A glutamate on one helix of a Barstar family protein from an Alphaproteobacteria bacterium stood out at the binding site, a charged side chain amid leucine, tyrosine and tryptophan. The binder was a 124-residue nanobody, and both chains are numbered sequentially, without an antibody numbering scheme. All structures and binding effects described here were computed, and none was measured.

Target sequence: MAWDVVQINCDAIVDERSFHEEFAQAFGFPDQYDYTTVSWLKLLSQLDNAEKRLTAVYCEPNEVITIELLNVAAFAARCPEQMTLCIEGVAYINWARIEQDLKPVLALAFYGQQYYDLSDF

Starting nanobody: QVQLQESGGGLVQAGGSLRLSCAASEHTFSRLVMGWFRQAPGKEREFVAAISRSGDSTYYADSVKGRFTISRDNAKRTQYLQMSSLKPEDTAVYYCAASPFAILIDYPEFYQYWGQGTQVTVSS

Co-folded model of the target and the binder:
Amino acid sequence: MAWDVVQINCDAIVDERSFHEEFAQAFGFPDQYDYTTVSWLKLLSQLDNAEKRLTAVYCEPNEVITIELLNVAAFAARCPEQMTLCIEGVAYINWARIEQDLKPVLALAFYGQQYYDLSDF
Amino acid sequence: QVQLQESGGGLVQAGGSLRLSCAASEHTFSRLVMGWFRQAPGKEREFVAAISRSGDSTYYADSVKGRFTISRDNAKRTQYLQMSSLKPEDTAVYYCAASPFAILIDYPEFYQYWGQGTQVTVSS
């Protein structure tokens, strides 16, 4: 089994660029990664692609990689747009895969005593 | 399957105002991010405005900021685009769009549901 959990140290994330840098490092995105949301979604949607192997972190077919967000409460307050991308982006990736008769590929995990309302985005 | 229907388009003189409406067929309207896009002849479809599920957050293209106001009424399953200080450059077909996801709201390919469009023509 290649991987089942990837930890993201959210204390290192202070803006959009550092968000992409932390994910690129944690998943081993390709050297030509362009630090965009479109590419972030495309790479994470293909974590089970054994033929292309686009990232250093990968999973087997029908397996899920869990993204564990460390220190999420402070991160959400500091970087609400990046926290929204984590939640909405993971949901979108799994939904798009299910629409194509594929299995979900990601889960999101974090620890805290508070939830936040995403009805505003 | 969400069905979207625009209304309120038409011909207006420069400096005038129009209000576009977009009615949705589904009670799940309150769970959708709503947007407006427009397409002038020979041009790509471009982002105009978007509004969060609750209506508390709004977003505008620079070309319309200060002149257009997006709003929604979840009880009526309708969103609105109030257009003021209209210019000939605002002439286009305006499309209502909806997405269950709050990502890349200025990219048309991330909206899953679309209306048929309503024509707005601004004469000089």
């Amino acid at each position: 089994m290649a991987w089942d959990v990837v930890q993201i140290n959210c204390d290192a994330i202070v803006d959009e660029r550092s968000f992409h840098e932390e994910f690129a490092q944690a998943f081993g995105f390709p050297d030509q990664y362009d630090y965009t949301t479109v590419s972030w979604l495309k790479l994470l949607s293909q974590l089970d692609n054994a033929e292309k192997r686009l990232t250093a972190v990968y999973c087997e077919p029908n397996e899920v990689i869990t993204i564990e967000l460390l220190n999420v409460a402070a991160f959400a307050a500091r970087c609400p747009e990046q926290m929204t991308l984590c939640i909405e982006g993971v949901a979108y990736i799994n939904w798009a895969r299910i629409e194509q008769d594929l299995k979900p590929v990601l889960a999101l995990a974090f620890y805290g005593q508070q939830y936040y309302d995403l009805s505003d985005f | 399957q969400v069905q979207l229907q625009e209304s309120g388009g038409g011909l207006v003189q420069a400096g005038g105002s129009l209000r576009l409406s977009c009615a949705a067929s589904e009670h799940t309207f309150s769970r959708l991010v709503m947007g407006w896009f427009r397409q002038a002849p020979g041009k790509e479809r471009e982002f105009v405005a978007a509004i969060s599920r609750s209506g508390d957050s709004t977003y505008y293209a620079d070309s319309v900021k200060g002149r257009f106001t997006i709003s929604r009424d979840n009880a009526k399953r309708t969103q609105y685009l109030q257009m003021s200080s209209l210019k000939p450059e605002d002439t286009a077909v305006y499309y209502c769009a909806a997405s269950p996801f709050a990502i890349l709201i200025d990219y048309p390919e991330f909206y899953q549901y679309w209306g048929q469009g309503t024509q707005v023509t601004v004469s000089s």

In the starting model, that glutamate, Glu88, formed a salt bridge with Arg53 in the nanobody's CDR2 loop. The CDR3 loop lay across the target's helices, touching Thr37, Val38, Leu41, Glu88, Ala91, Tyr92 and Trp95. Each trial introduced substitutions into the template, the best design up to that point, and was compared with it.

## Trial 1: Asp56Tyr/Phe101Tyr

Asp56Tyr/Phe101Tyr was predicted to bind much more weakly. Asp56 in CDR2 had sat near the target's like-charged Asp120, while Phe101 in CDR3 had rested on Ala91, Tyr92 and Trp95. The variant could not be placed reliably. A hydroxyl in that hydrophobic contact may have outweighed any relief of repulsion, although either substitution could have been responsible.

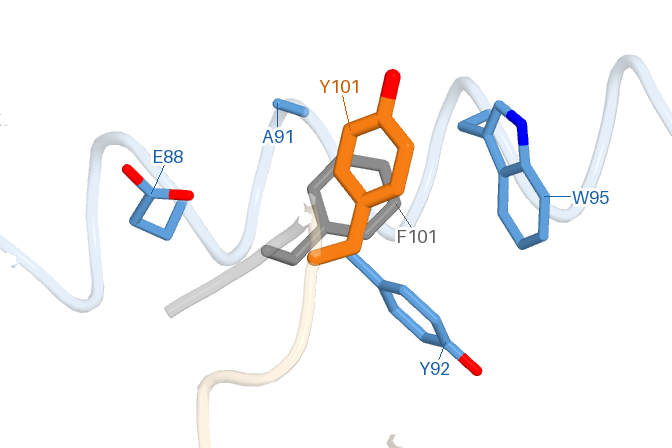
Phe101Tyr overlaid on the earlier pose near Glu88, Ala91, Tyr92 and Trp95, with the old side chain gray, the new one orange and target residues blue. Only one of the repeated predictions is pictured each time, with dashes for its possible hydrogen bonds; the text counts only contacts that most of the models share.

## Trial 2: Phe110Tyr

Phe110Tyr was predicted to boost binding and became the template. Both rings lay against the target's Leu41 and Tyr92, so the contacts did not explain the gain. This CDR3 position apparently accommodated a hydroxyl while preserving its aromatic packing.

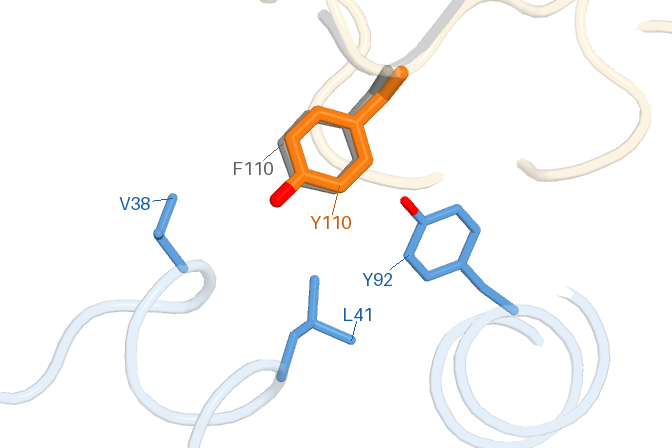
Phe110Tyr beside the target's Val38, Leu41 and Tyr92.

## Trial 3: Ser54Asn/Asp56Gly

Ser54Asn/Asp56Gly left predicted binding essentially unchanged, and the template was retained. Although both CDR2 residues had approached the target's Asp120 in the starting model, neither made a persistent contact in the template, nor did their replacements. This edge of the interface seemed to contribute little.

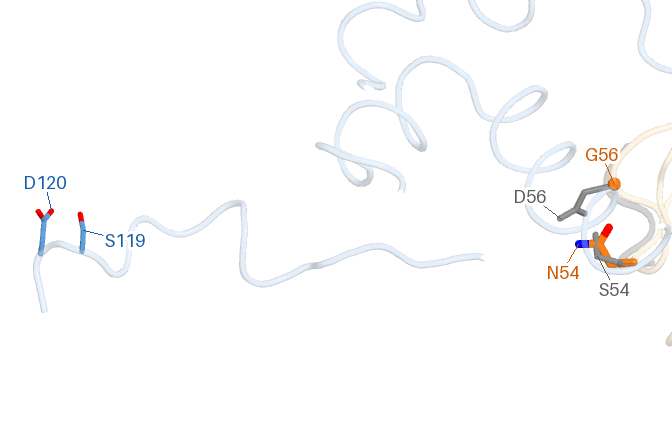
Ser54Asn/Asp56Gly near the target's Ser119 and Asp120.

## Trial 4: Ile103Ser/Tyr110Trp

Ile103Ser/Tyr110Trp was predicted to diminish binding sharply. In CDR3, Ile103 had nestled among the target's Leu41, Glu88 and Tyr92, with Tyr110 sharing Leu41 and Tyr92. No dependable binding arrangement emerged for the variant. Serine removed hydrophobic surface and tryptophan added bulk on the same patch, and their effects could not be separated.

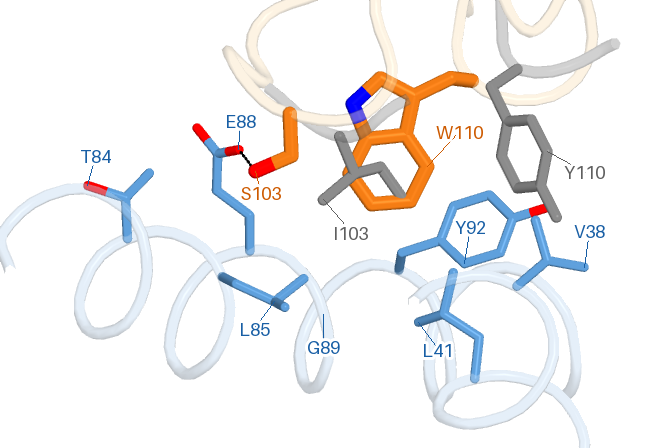
Ile103Ser/Tyr110Trp among the target's Val38, Leu41, Leu85, Glu88 and Tyr92.

## Trial 5: Tyr110Ser

With Tyr110Ser, the nanobody was predicted to bind far more weakly. The tyrosine's packing against the target's Leu41 and Tyr92 disappeared, the serine found no lasting partner, and the nanobody adopted a different pose. Because serine also carries a hydroxyl, the ring common to phenylalanine and tyrosine was probably the essential feature.

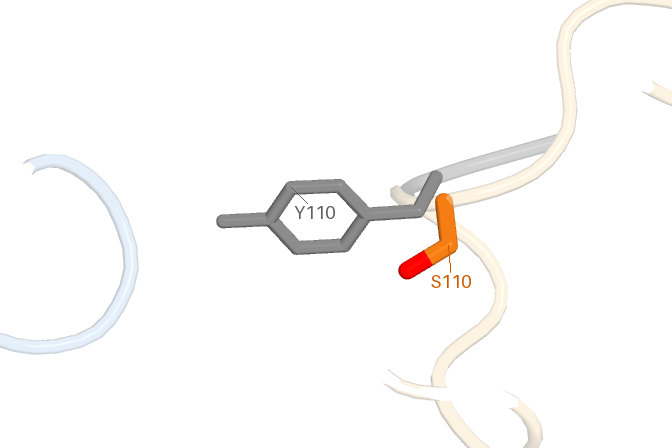
Tyr110Ser with the old binder overlaid on the new pose, where no target residue is near enough to be drawn.

## Trial 6: Arg53Leu

Arg53Leu was predicted to diminish binding substantially. The CDR2 arginine had formed the salt bridge to the target's Glu88, whereas leucine made no consistent contact. Being shorter and uncharged, it could not replace that interaction, which suggested that the glutamate needed a positive partner.

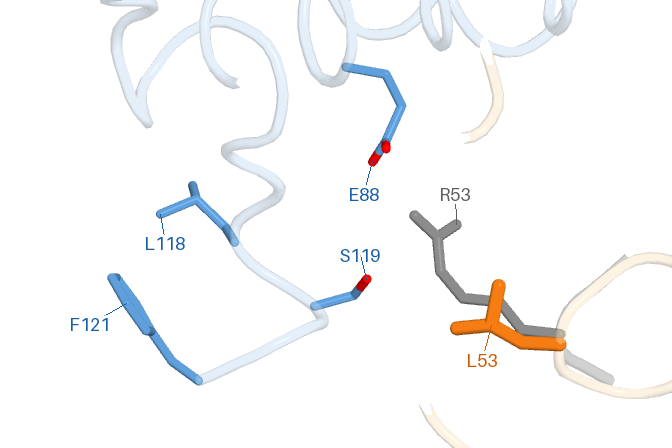
Arg53Leu near the target's Glu88, Leu118, Ser119 and Phe121.

## Trial 7: Ala102Lys/Tyr110Val

The Ala102Lys/Tyr110Val variant was predicted to bind much more weakly. Ala102 in CDR3 had touched the target's Glu88 and hydrogen-bonded to it through the backbone, and Tyr110 had covered Leu41 and Tyr92. The variant's position on the target was uncertain. Losing the ring at 110 might have sufficed, as with serine, so the effect of lysine remained unknown.

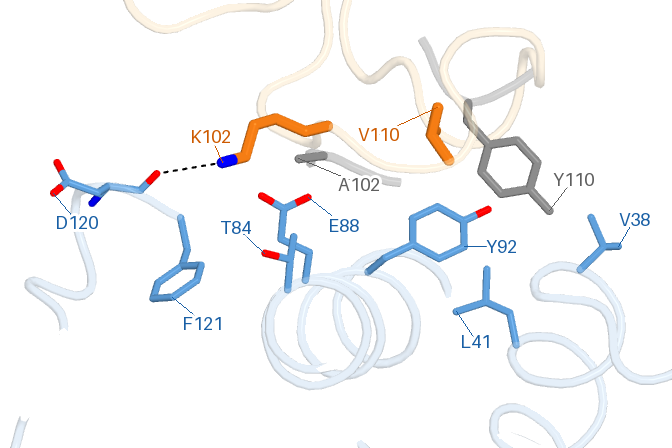
Ala102Lys/Tyr110Val beside the target's Leu41, Thr84, Glu88, Tyr92 and Phe121.

## Trial 8: Ile103Asn

Ile103Asn was predicted to diminish binding greatly. Isoleucine had filled the space between the target's Leu41, Glu88 and Tyr92, and asparagine yielded no trustworthy model of the complex. The two side chains are similar in size, so the likely cause was the cost of placing a polar amide on a largely hydrophobic surface.

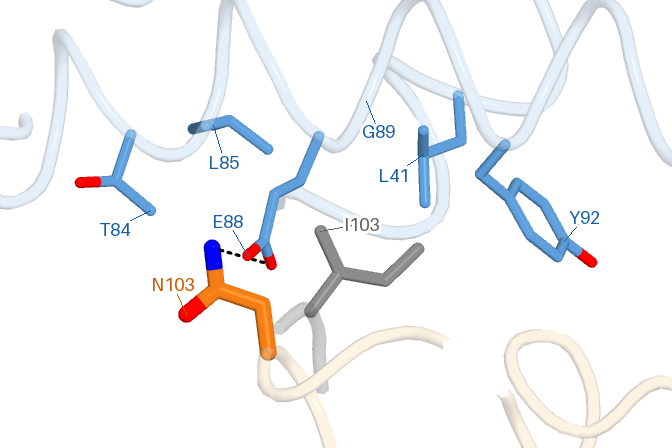
Ile103Asn surrounded by the target's Leu41, Leu85, Glu88, Gly89 and Tyr92.

## Trial 9: Ile103Trp

Ile103Trp was predicted to bind far more weakly. The contacts with the target's Leu41, Glu88 and Tyr92 again gave way to an unresolved binding mode. Tryptophan offers ample hydrophobic surface, but its rigid indole was probably too large. Together with asparagine, it implied that this position needed a side chain both nonpolar and compact.

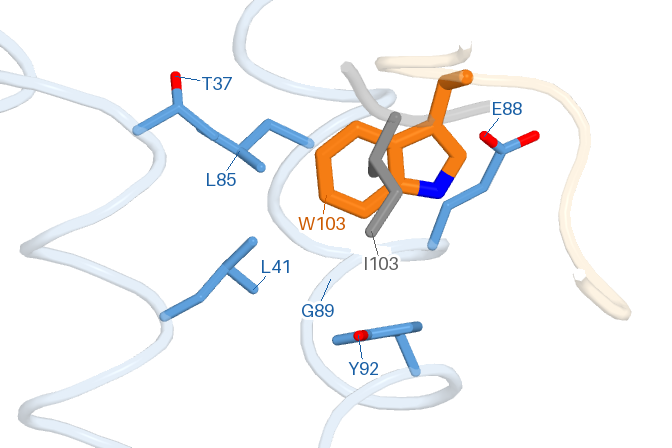
Ile103Trp among the target's Thr37, Leu41, Leu85, Glu88 and Tyr92.

## Trial 10: Ala102Phe/Tyr107Asp

Ala102Phe/Tyr107Asp was predicted to bind more tightly, and both substitutions entered the template. Phe102 preserved the alanine's packing and backbone hydrogen bond with the target's Glu88, and additionally reached Thr84. CDR3 position 107 had no regular contact as either tyrosine or aspartate. The added ring was a plausible source of the gain, but neither substitution was tested alone.

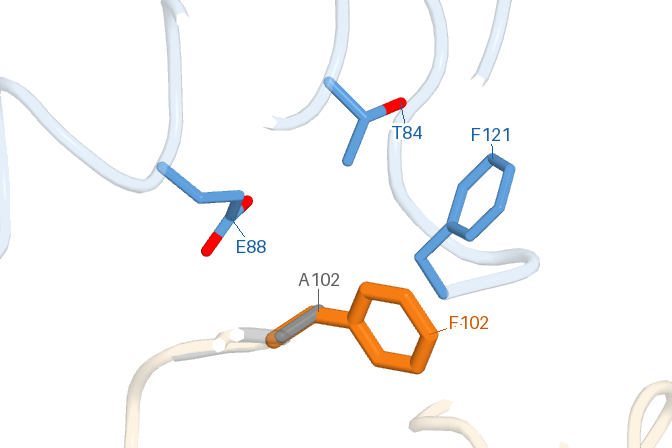
Ala102Phe beside the target's Thr84, Glu88 and Phe121.

## Trial 11: Phe101Trp/Phe102Tyr

Phe101Trp/Phe102Tyr was predicted to diminish binding severely. Phe101 had lain on the target's Ala91, Tyr92 and Trp95, and Phe102 on Thr84 and Glu88. Although both positions stayed aromatic, the variant had no well-defined placement. The larger indole, the added hydroxyl or both may have disturbed a close fit.

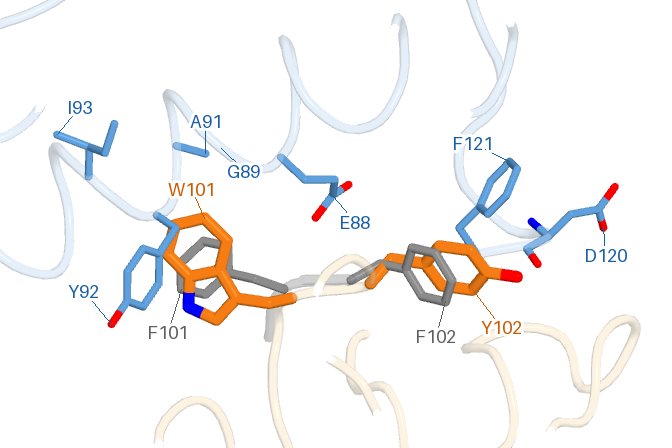
Phe101Trp/Phe102Tyr overlaid on the earlier pose near the target's Glu88, Ala91, Tyr92 and Phe121.

## Trial 12: Ser52Gln/Phe101His

For Ser52Gln/Phe101His, the prediction was much weaker binding. Ser52 in CDR2 had made no stable contact, whereas Phe101 had packed against the target's Ala91, Tyr92 and Trp95. The new complex could not be modelled with confidence. Histidine's smaller, more polar ring may have suited that surface poorly, though the longer glutamine could also have interfered.

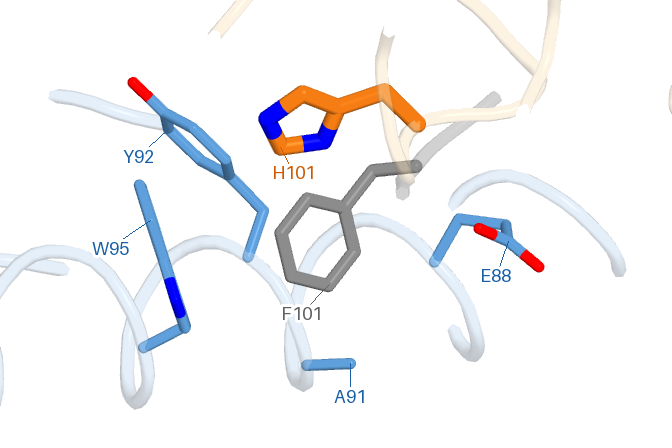
Phe101His overlaid on the earlier pose near the target's Glu88, Ala91, Tyr92 and Trp95.

## Trial 13: Leu104Phe

Leu104Phe was predicted to bind far more weakly. The CDR3 leucine had leaned on the target's Thr37 and Val38, and phenylalanine left the nanobody without a convincing orientation. Both residues are hydrophobic, so shape was the more likely difficulty, with a broad, flat ring replacing a smaller branched chain.

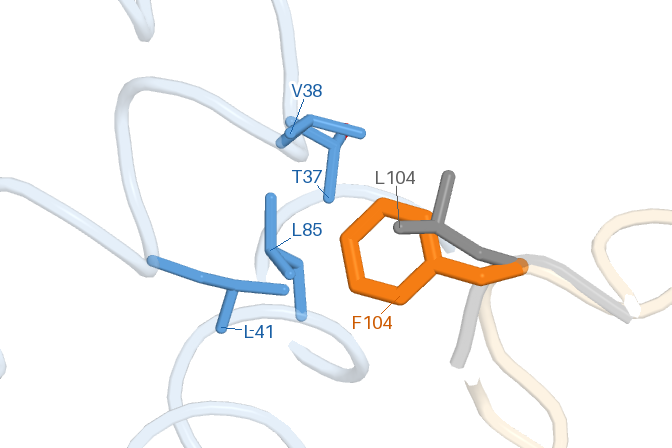
Leu104Phe overlaid on the earlier pose near the target's Thr37, Val38, Leu41 and Leu85.

## Trial 14: Phe102Ile

Phe102Ile was predicted to diminish binding heavily. Phenylalanine had contacted the target's Thr84 and Glu88, while isoleucine gave no reliable complex. Loss of the ring alone was an unlikely explanation, since alanine had been accommodated earlier. Isoleucine branches next to the backbone and may have disrupted the backbone hydrogen bond to Glu88.

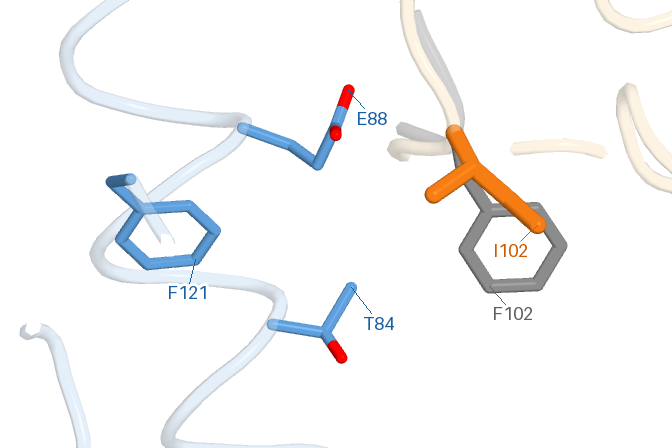
Phe102Ile beside the target's Thr84, Glu88 and Phe121.

## Trial 15: Pro100Lys

Pro100Lys was predicted to boost binding and was carried forward. The CDR3 proline had only grazed the target's Glu88, whereas lysine lay against Trp95. Its long aliphatic chain could cover the indole, possibly with a cation–π contribution, and removing proline may also have relaxed the loop.

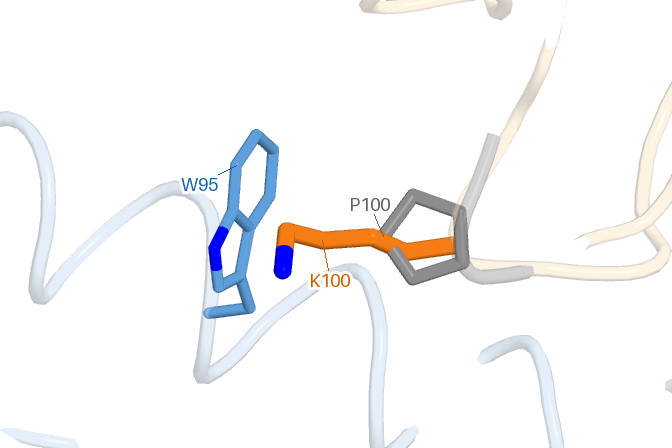
Pro100Lys beside the target's Trp95.

## The resulting design

The best design carried Pro100Lys/Ala102Phe/Tyr107Asp/Phe110Tyr and was predicted to bind much more tightly than the starting nanobody.

Final nanobody: QVQLQESGGGLVQAGGSLRLSCAASEHTFSRLVMGWFRQAPGKEREFVAAISRSGDSTYYADSVKGRFTISRDNAKRTQYLQMSSLKPEDTAVYYCAASKFFILIDDPEYYQYWGQGTQVTVSS

Its interface was modelled with confidence. In CDR3, Phe102 now touched the target's Glu88 and Phe121, and Gln112 accompanied Lys100 and Phe101 on Trp95. In CDR2, Ser52, Arg53, Ser54 and Ser57 hydrogen-bonded to the backbone of the target's Ser119 to Phe121, although Asp56 still lay near Asp120.

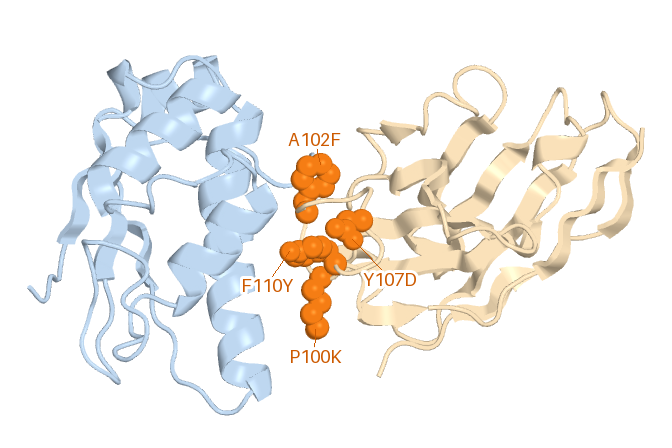
The final complex, with the target pale blue, the binder pale orange and side chains that differ from the start as orange spheres.

## What the predictions favored

The predictions favored a closely fitted hydrophobic CDR3 alongside polar anchors to the target's Glu88, supplied by the nanobody's Arg53 and the backbone at position 102. The target's Leu41 and Tyr92 were best served by isoleucine at 103 and an aromatic ring at 110, preferably tyrosine. Thr37 and Val38 suited leucine at 104, and Trp95 suited lysine at 100. Phenylalanine was favored at 101 and 102, although the alternatives at 101, and the gain with Phe102, were seen only in paired substitutions. Positions 54 and 56 appeared more tolerant.

The predictions argued against removing the charge at 53 or the ring at 110, against a polar side chain at 103, against bulky aromatics at 103 or 104, and against branching beside the backbone at 102.